The surface this binder covers is a stretch of beta strands and adjoining loops on an SsgA family sporulation/cell division regulator, where charged, aromatic and aliphatic side chains lie close together. The binder is an 83-residue minibinder. The structures are all computed rather than measured, so read every effect on binding as a prediction.

Target sequence: MPRDPLPAPSDASLAATPTGGDEEGSTAAPAAVEEVLTMRIALGEEAVGEVSTRFRFDPQRPYEVLLTFHLGRPDEADWVFSRELLRDGLTTLSGQGDVKLWPAYCPCHGATLHVALESPHGSALLEVAKSKVQDWLDRTYAQVSEAAEASCGPTDAQLAALLAGGFPTD

Starting binder: GRLLFVLKNRKEKVDEKKLERLIKEAEKKVRKEYPDAYIPVVINIRDGLVTLNISVSVPDVSEKKLEKVRKIFRKIFEEYMNN

Co-folded model of the target and the binder:
């Protein structure tokens, strides 16, 4: 089975900071909104597998979402997407470059969200039930509304980078 | 049924318009047999690597019967790569 064109975490920027020792403070953290969804994945023309993917929203960083592909495996891969990019992908083709998202509609098979990921290490096409992503995303907007996100949002440069397609975290 | 697959190869000189025309030809061939097919194809081109991200949905047709659709797109993609 072809392994994982998704980038492996190799950069410690975000993922390396959360060690158990760093989180021993007594201050209660706001609850993250998490859900684990099963996605189908194609890495080539004939192989389709399944991948467990954690969708995580941190209310302290409301303009982004974190997807962890191959959850629980040595080849876990973290990707950070703009929350807005993910929302837009549920209704139309969104993203450029390394990340593209789009819906697929078929009345007899239900609606799906497609996610195409590109990196120097390979390409992946994933799909997941649209309603499950929408439900999770709605929970994130119930925690931090679009208006609240906009009033505390990133710089224009940070937002442009996130909306251009996300980036892998190593 | 539904198929999900990726076709990719390197090509030094990319003609995206020609690729789009060939993809439309493949879609027409599929729709001759499966008129209700929904076939989003998303092209990505990076550093000479051409990638087709293909999803095919056809009501009331088994995934196994849809394998011929993979062959249609493979043939068109090979034609593009070989000029």

Each step mutates the incumbent, meaning the best design so far, and is compared with it.

Step 1 makes V42Y and N44K, and predicted affinity declines sharply. In the binder's second strand, Val42 rests on the target's Trp102 and Asn44 on its Glu118. The variant has no reliable placement on the target. Tyrosine may be too bulky, or lysine repelled by the target's nearby Lys100, but the two mutations cannot be separated.

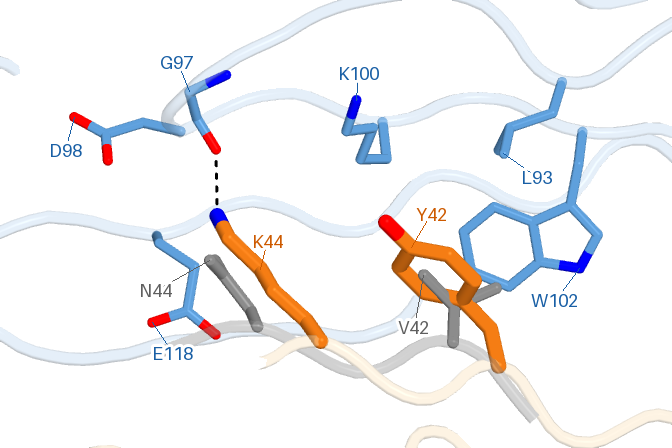
V42Y and N44K near target Lys100, Trp102 and Glu118, with old side chains gray, new ones orange and target residues blue. In every panel, a dashed line is a polar contact in that particular model; a bond that most other predictions lack is treated as absent in the text.

Given R70G in step 2, the model expects greatly diminished binding. Arg70, on the binder's second helix, lies against target Glu45 and hydrogen bonds to its backbone. Glycine has no side chain to do either and tends to destabilize helices, which may be why no convincing complex emerges.

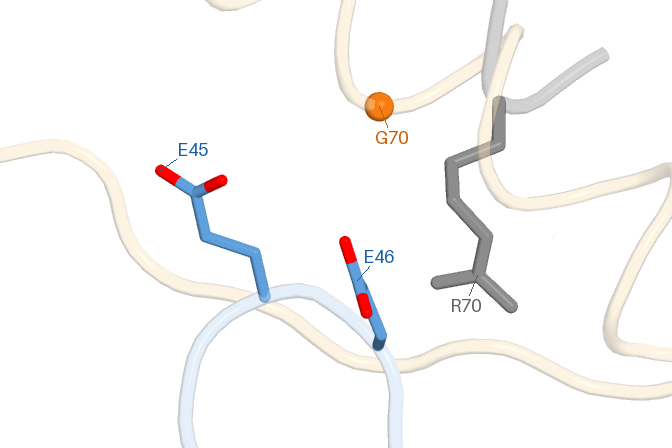
R70G beside target Glu45 and Glu46.

Step 3 is R74M, and predicted binding is much reduced. One helical turn along from Arg70, the binder's Arg74 forms a salt bridge with the same target Glu45. Methionine is long but uncharged, and the variant's pose is uncertain, suggesting that the charge matters.

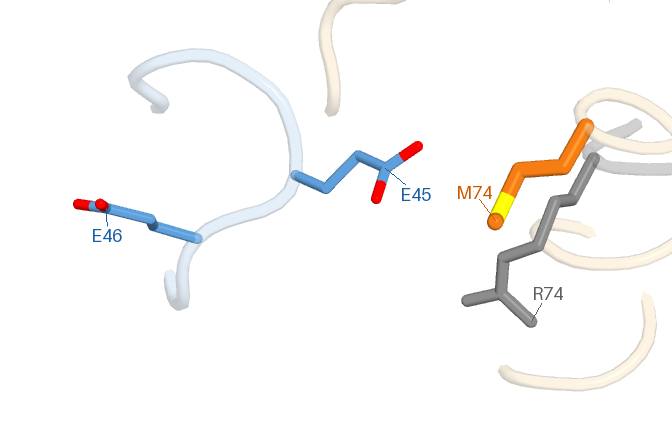
R74M with target Glu45 and Glu46.

If R46W and E63L are introduced, as in step 4, the target should find the binder a far looser partner. Arg46 in the binder's second strand pairs with target Asp98, and Glu63 in its second helix with target Arg40. Hydrophobic replacements can make neither salt bridge. The model finds no dependable pose, and either mutation could be responsible.

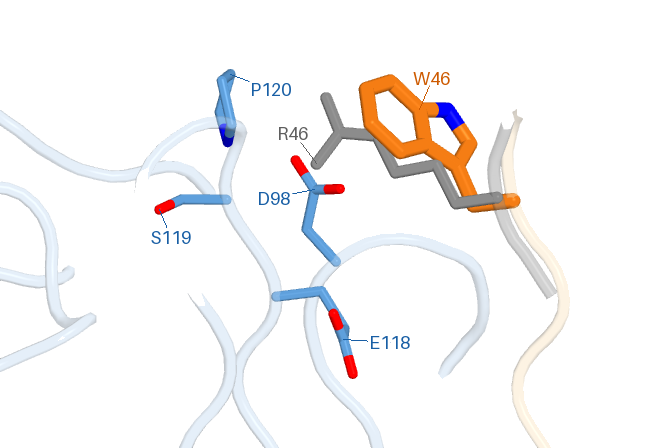
R46W, overlaid on the earlier pose, near target Asp98, Glu118 and Pro120.

Carrying R70Y, the step 5 binder is predicted to underperform the incumbent badly. Tyrosine offers bulk and a hydroxyl where arginine meets the backbone of target Glu45, yet the docking is as uncertain as with glycine. I infer that this acidic spot suits a flexible, positive hydrogen bond donor.

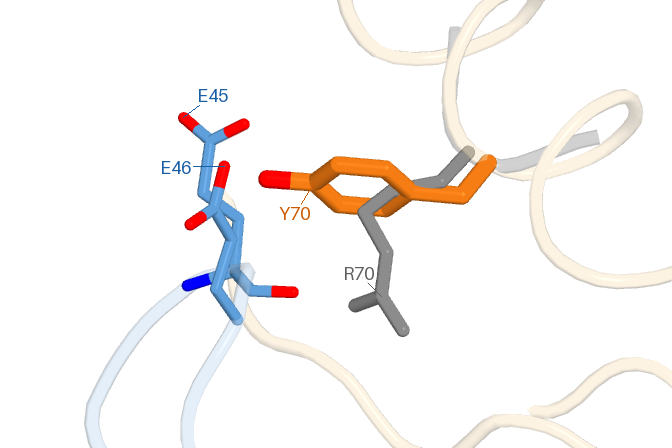
R70Y, overlaid on the earlier pose, beside target Glu45 and Glu46.

With P59K in step 6, computed affinity drops steeply. Pro59 sits in a binder loop and only grazes target Cys108, so contacts do not explain why the variant lacks a trustworthy pose. Proline's rigidity may help shape the loop.

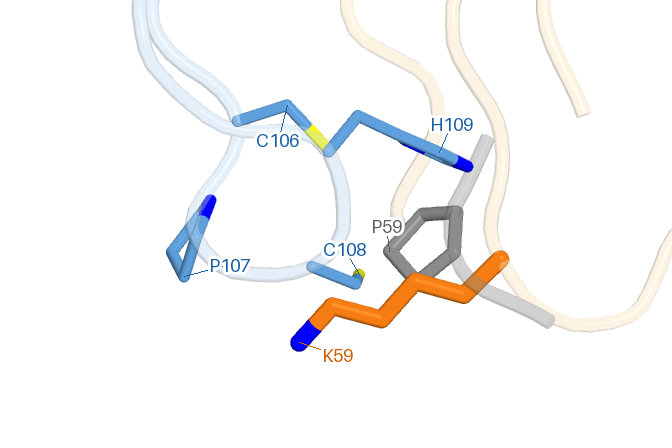
P59K, overlaid on the earlier pose, near target Cys106, Pro107, Cys108 and His109.

Given L4F in step 7, the model expects diminished binding. Leu4, in the binder's first strand, nestles among target Arg40, Ala42, Leu125 and Glu127. Phenylalanine keeps those neighbors and adds target Ile41, Val48 and His114. Elsewhere, the binder's Pro40 and Ser55 replace its Asn53 against target Trp102, while its backbone hydrogen bond to target Lys100 and salt bridge to target Asp98 disappear. The larger ring seems to shift the binder, buying local contact at the cost of polar links farther away.

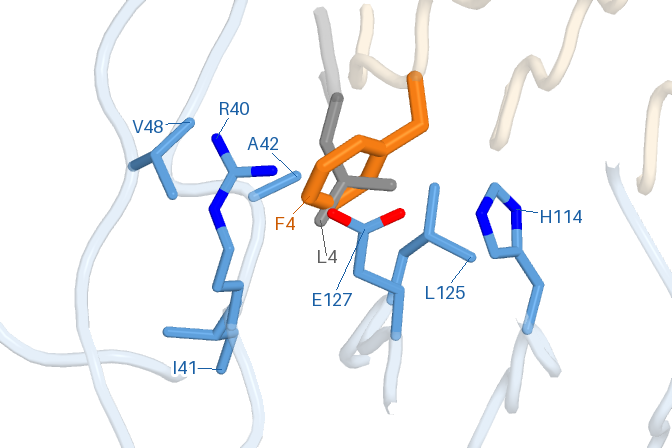
L4F among target Arg40, Ile41, Ala42, Val48, His114, Leu125 and Glu127.

Step 8 tries R2W, and modelled binding is severely reduced. Arg2, at the start of the binder's first strand, forms a salt bridge with target Glu127. Tryptophan gives up that charge for a broad ring, plausibly a poor trade, and the complex no longer has a well-defined arrangement.

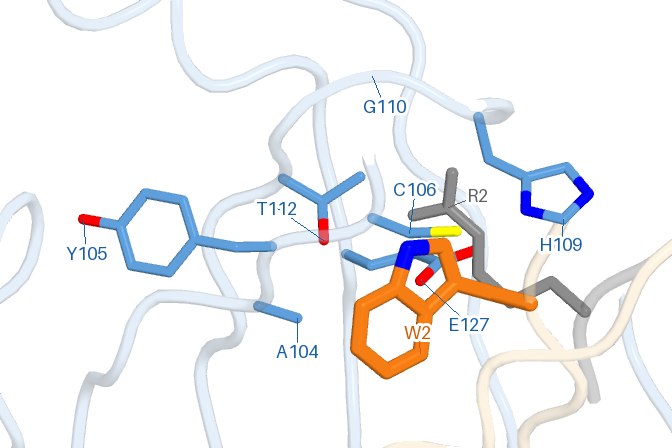
R2W, overlaid on the earlier pose, near target Tyr105, Cys106, His109 and Glu127.

With S57G in step 9, the target is predicted to find the binder a much looser partner. Ser57, in the binder's third strand, touches target Cys106. Glycine removes that small contact and is a poor strand former; either effect might explain why the model cannot place the variant with confidence.

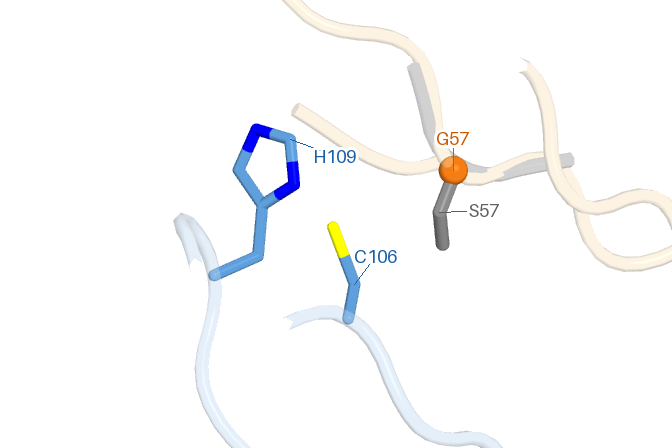
S57G, overlaid on the earlier pose, beside target Cys106 and His109.

In step 10 the binder carries P40S and is predicted to outperform the incumbent. Pro40, in its second strand, only brushes target Trp102 and Ala104. Serine hydrogen bonds to that tryptophan, and the binder's Leu4 also reaches target Val48. A small polar side chain seems to make better use of the indole, and may suit the strand better too. P40S is carried forward.

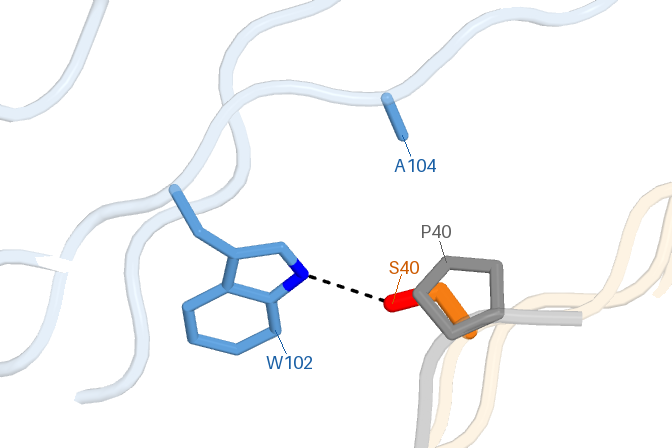
P40S beside target Trp102 and Ala104.

For F5L in step 11, predicted affinity holds about steady. Both side chains lie against target Glu45 from the binder's first strand, so the ring looks dispensable. The binder's Val6 takes over from Leu4 against target Ala42, and its Lys8 gains a salt bridge to target Glu118 and a hydrogen bond to target Ser123, with no clear net benefit. The incumbent keeps Phe5.

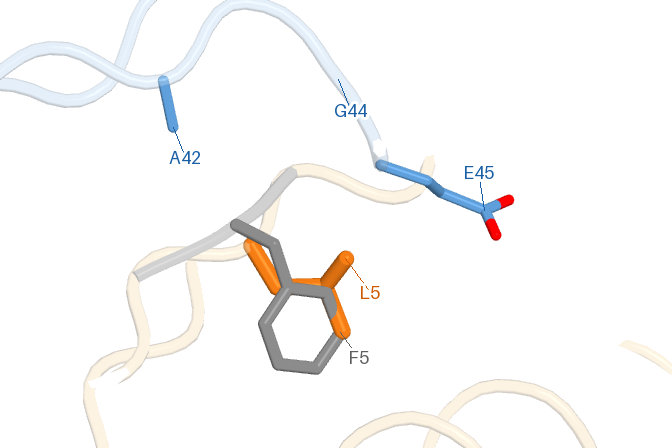
F5L with target Ala42, Gly44 and Glu45.

Given I43P in step 12, the model expects improved binding. This second-strand binder position hydrogen bonds to target Lys100 through its backbone both before and after, so the contacts do not explain the gain. Proline has no amide hydrogen but retains its carbonyl, and may hold that acceptor in a useful orientation. Pro43 joins Ser40 in the incumbent.

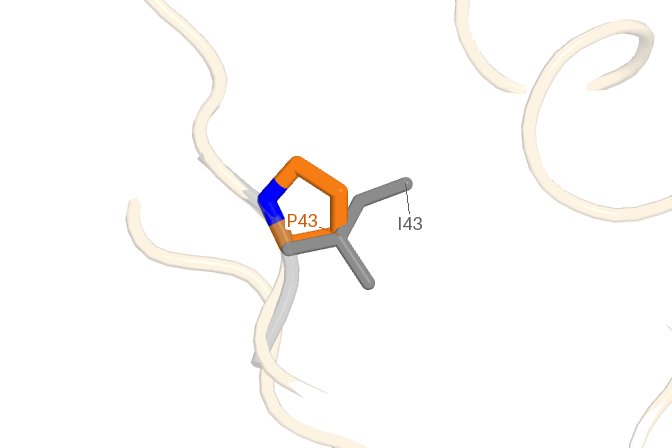
I43P, with no target residue close enough to be drawn.

Step 13 combines P43E and N53F, and predicted binding is greatly reduced. Glutamate removes proline's constraint on the binder backbone that meets target Lys100. Phenylalanine replaces the binder's third-strand Asn53, which touches target Trp102 and Leu125. No credible pose results, and the damage cannot be assigned to one mutation.

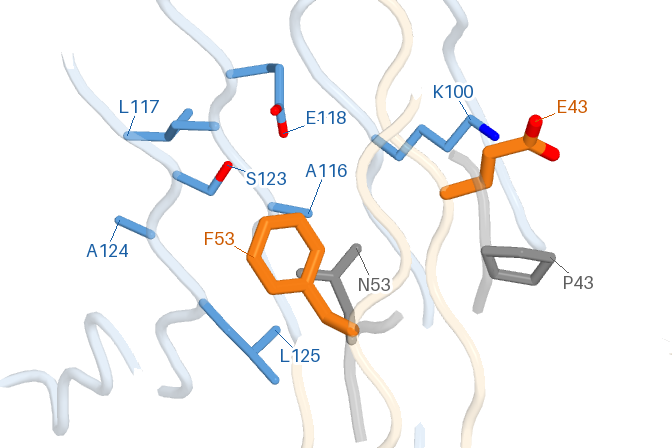
P43E and N53F, overlaid on the earlier pose, near target Lys100, Ala116, Glu118 and Leu125.

If K8Y and S55L go in, as in step 14, the target should find the binder a far looser partner. Lys8, in the binder's first strand, skims target Gly122 and Ser123, while Ser55 in its third hydrogen bonds to target His114. Leucine's side chain cannot make that bond and needs more room. That is a plausible cause of the unresolved pose, though the tyrosine could also contribute.

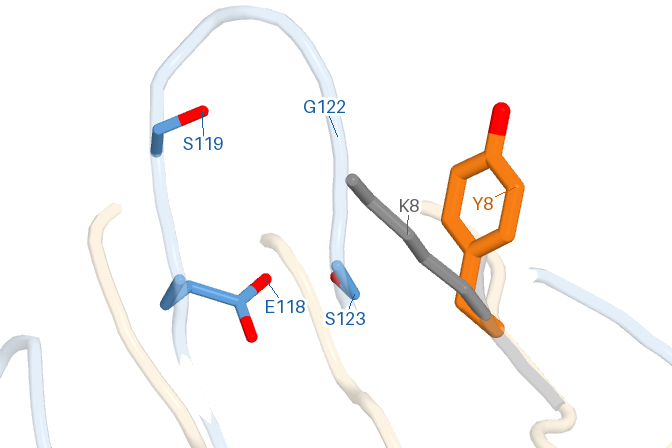
K8Y, overlaid on the earlier pose, near target Glu118, Gly122 and Ser123.

Carrying F5H, the step 15 binder falls short of the incumbent in predicted binding. Histidine stays against target Glu45 and adds a hydrogen bond to its backbone, and the binder's Arg2 gains one to target His114. However, the binder's Val6 loses its backbone hydrogen bond with target Gly44, and its Leu7 leaves Glu45. Since leucine is tolerated at position 5, a nonpolar side chain may be what keeps this strand seated.

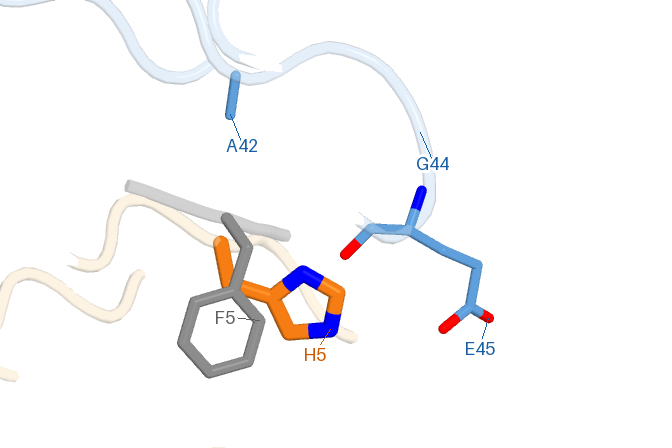
F5H with target Ala42, Gly44 and Glu45.

For V42N with R70W in step 16, computed affinity falls a long way. The binder trades its hydrophobic contact with target Trp102 for a polar amide, and loses the arginine that hydrogen bonds to the backbone of target Glu45. The model cannot settle on a pose. Other replacements of Arg70 are very costly alone, so this says little about Asn42.

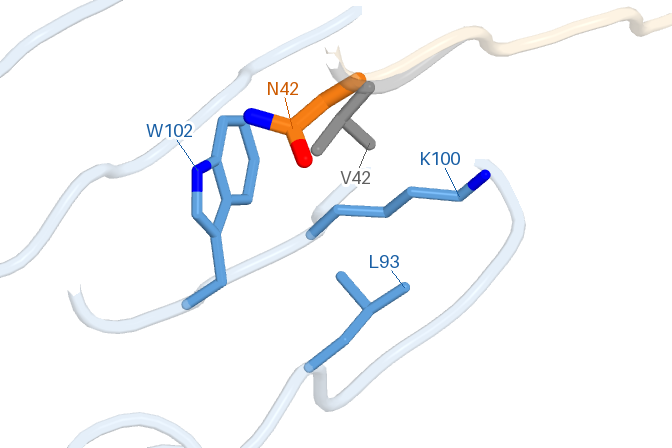
V42N, overlaid on the earlier pose, near target Leu93, Lys100 and Trp102.

Given N53L in step 17, the model expects weaker binding. Leucine keeps asparagine's contacts with target Trp102 and Leu125 and adds Ala116. The binder's Arg2 also settles against target Glu127, and its Val6 against target Leu43. These additions do not explain the decline, though the site may prefer a side chain with a polar group.

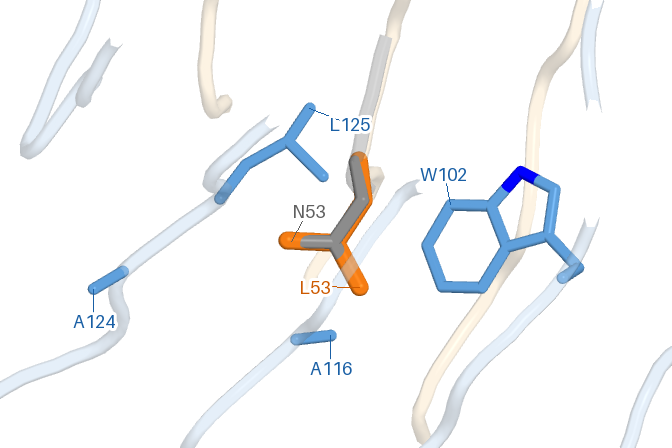
N53L among target Trp102, Ala116, Ala124 and Leu125.

Step 18 pairs K8H with N53Y, and predicted binding is improved. The binder's His8 makes no lasting contact with the target, where lysine made only a glancing one. Its Tyr53 retains target Trp102 and Leu125, extends over Ala116, Glu118, Ser123 and Ala124, and hydrogen bonds to Glu118. The binder's Asn44 also gains a hydrogen bond to Glu118, and its Val6 meets target Leu43. A ring with a polar tip seems to suit this mixed patch, consistent with the poorer leucine and phenylalanine variants, but neither new mutation is tested alone. Both are kept.

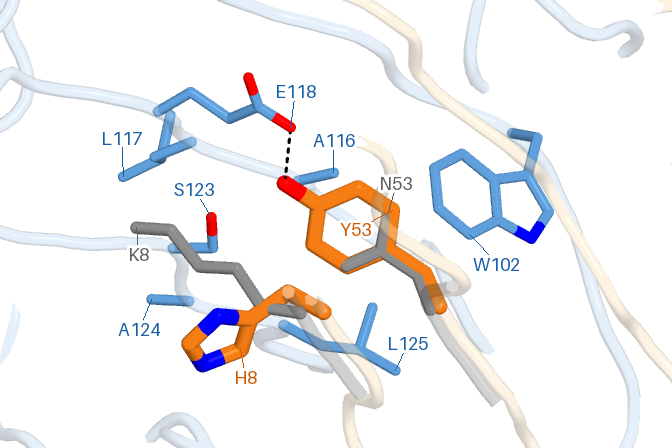
K8H and N53Y with target Trp102, Ala116, Glu118, Ser123, Ala124 and Leu125.

The best design overall carries K8H, P40S, I43P and N53Y. It has a confidently modelled interface and is predicted to bind far better than the start.

Final binder: GRLLFVLHNRKEKVDEKKLERLIKEAEKKVRKEYPDAYISVVPNIRDGLVTLYISVSVPDVSEKKLEKVRKIFRKIFEEYMNN

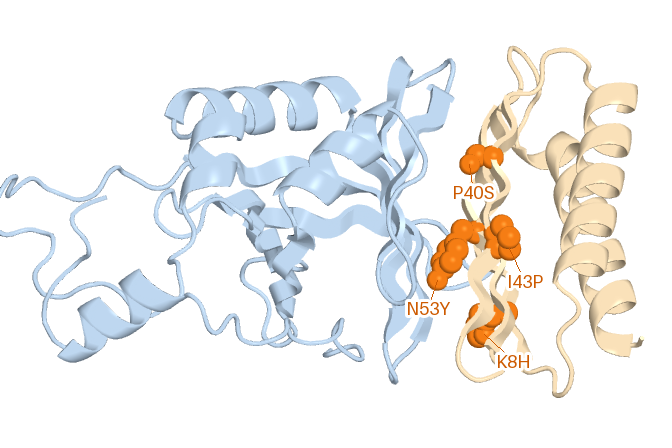
The whole final complex, with the target pale blue, the binder pale orange and side chains that differ from the start as orange spheres.

So what does this target want? Around its Trp102, Leu125 and Glu118, the predictions favor packing combined with hydrogen bonds: a small polar serine at binder position 40 and, probably, tyrosine at 53. Proline is favored at 43, where the backbone meets target Lys100. Binder Val42, Asn44 and Arg46 complete that strand's contacts, though they are only ever changed in paired mutations.

Along the binder's first strand, the predictions favor leucine over a larger ring at 4 and a nonpolar residue at 5, with Val6's backbone bonded to target Gly44. They favor arginines at binder positions 2 and 74, facing target Glu127 and Glu45. Arg70 is worth keeping too, although it is not among the final model's contacts. Near target Cys106 and Pro107, binder Ser57 and Pro59 are preferred to the replacements tried.

The changes to avoid, going by these models, are swapping those arginines for neutral residues, putting glycine at binder position 57, and adding hydrophobic bulk just to touch more surface. Phe4 and Leu53 each reach more of the target, yet both are predicted to bind less well.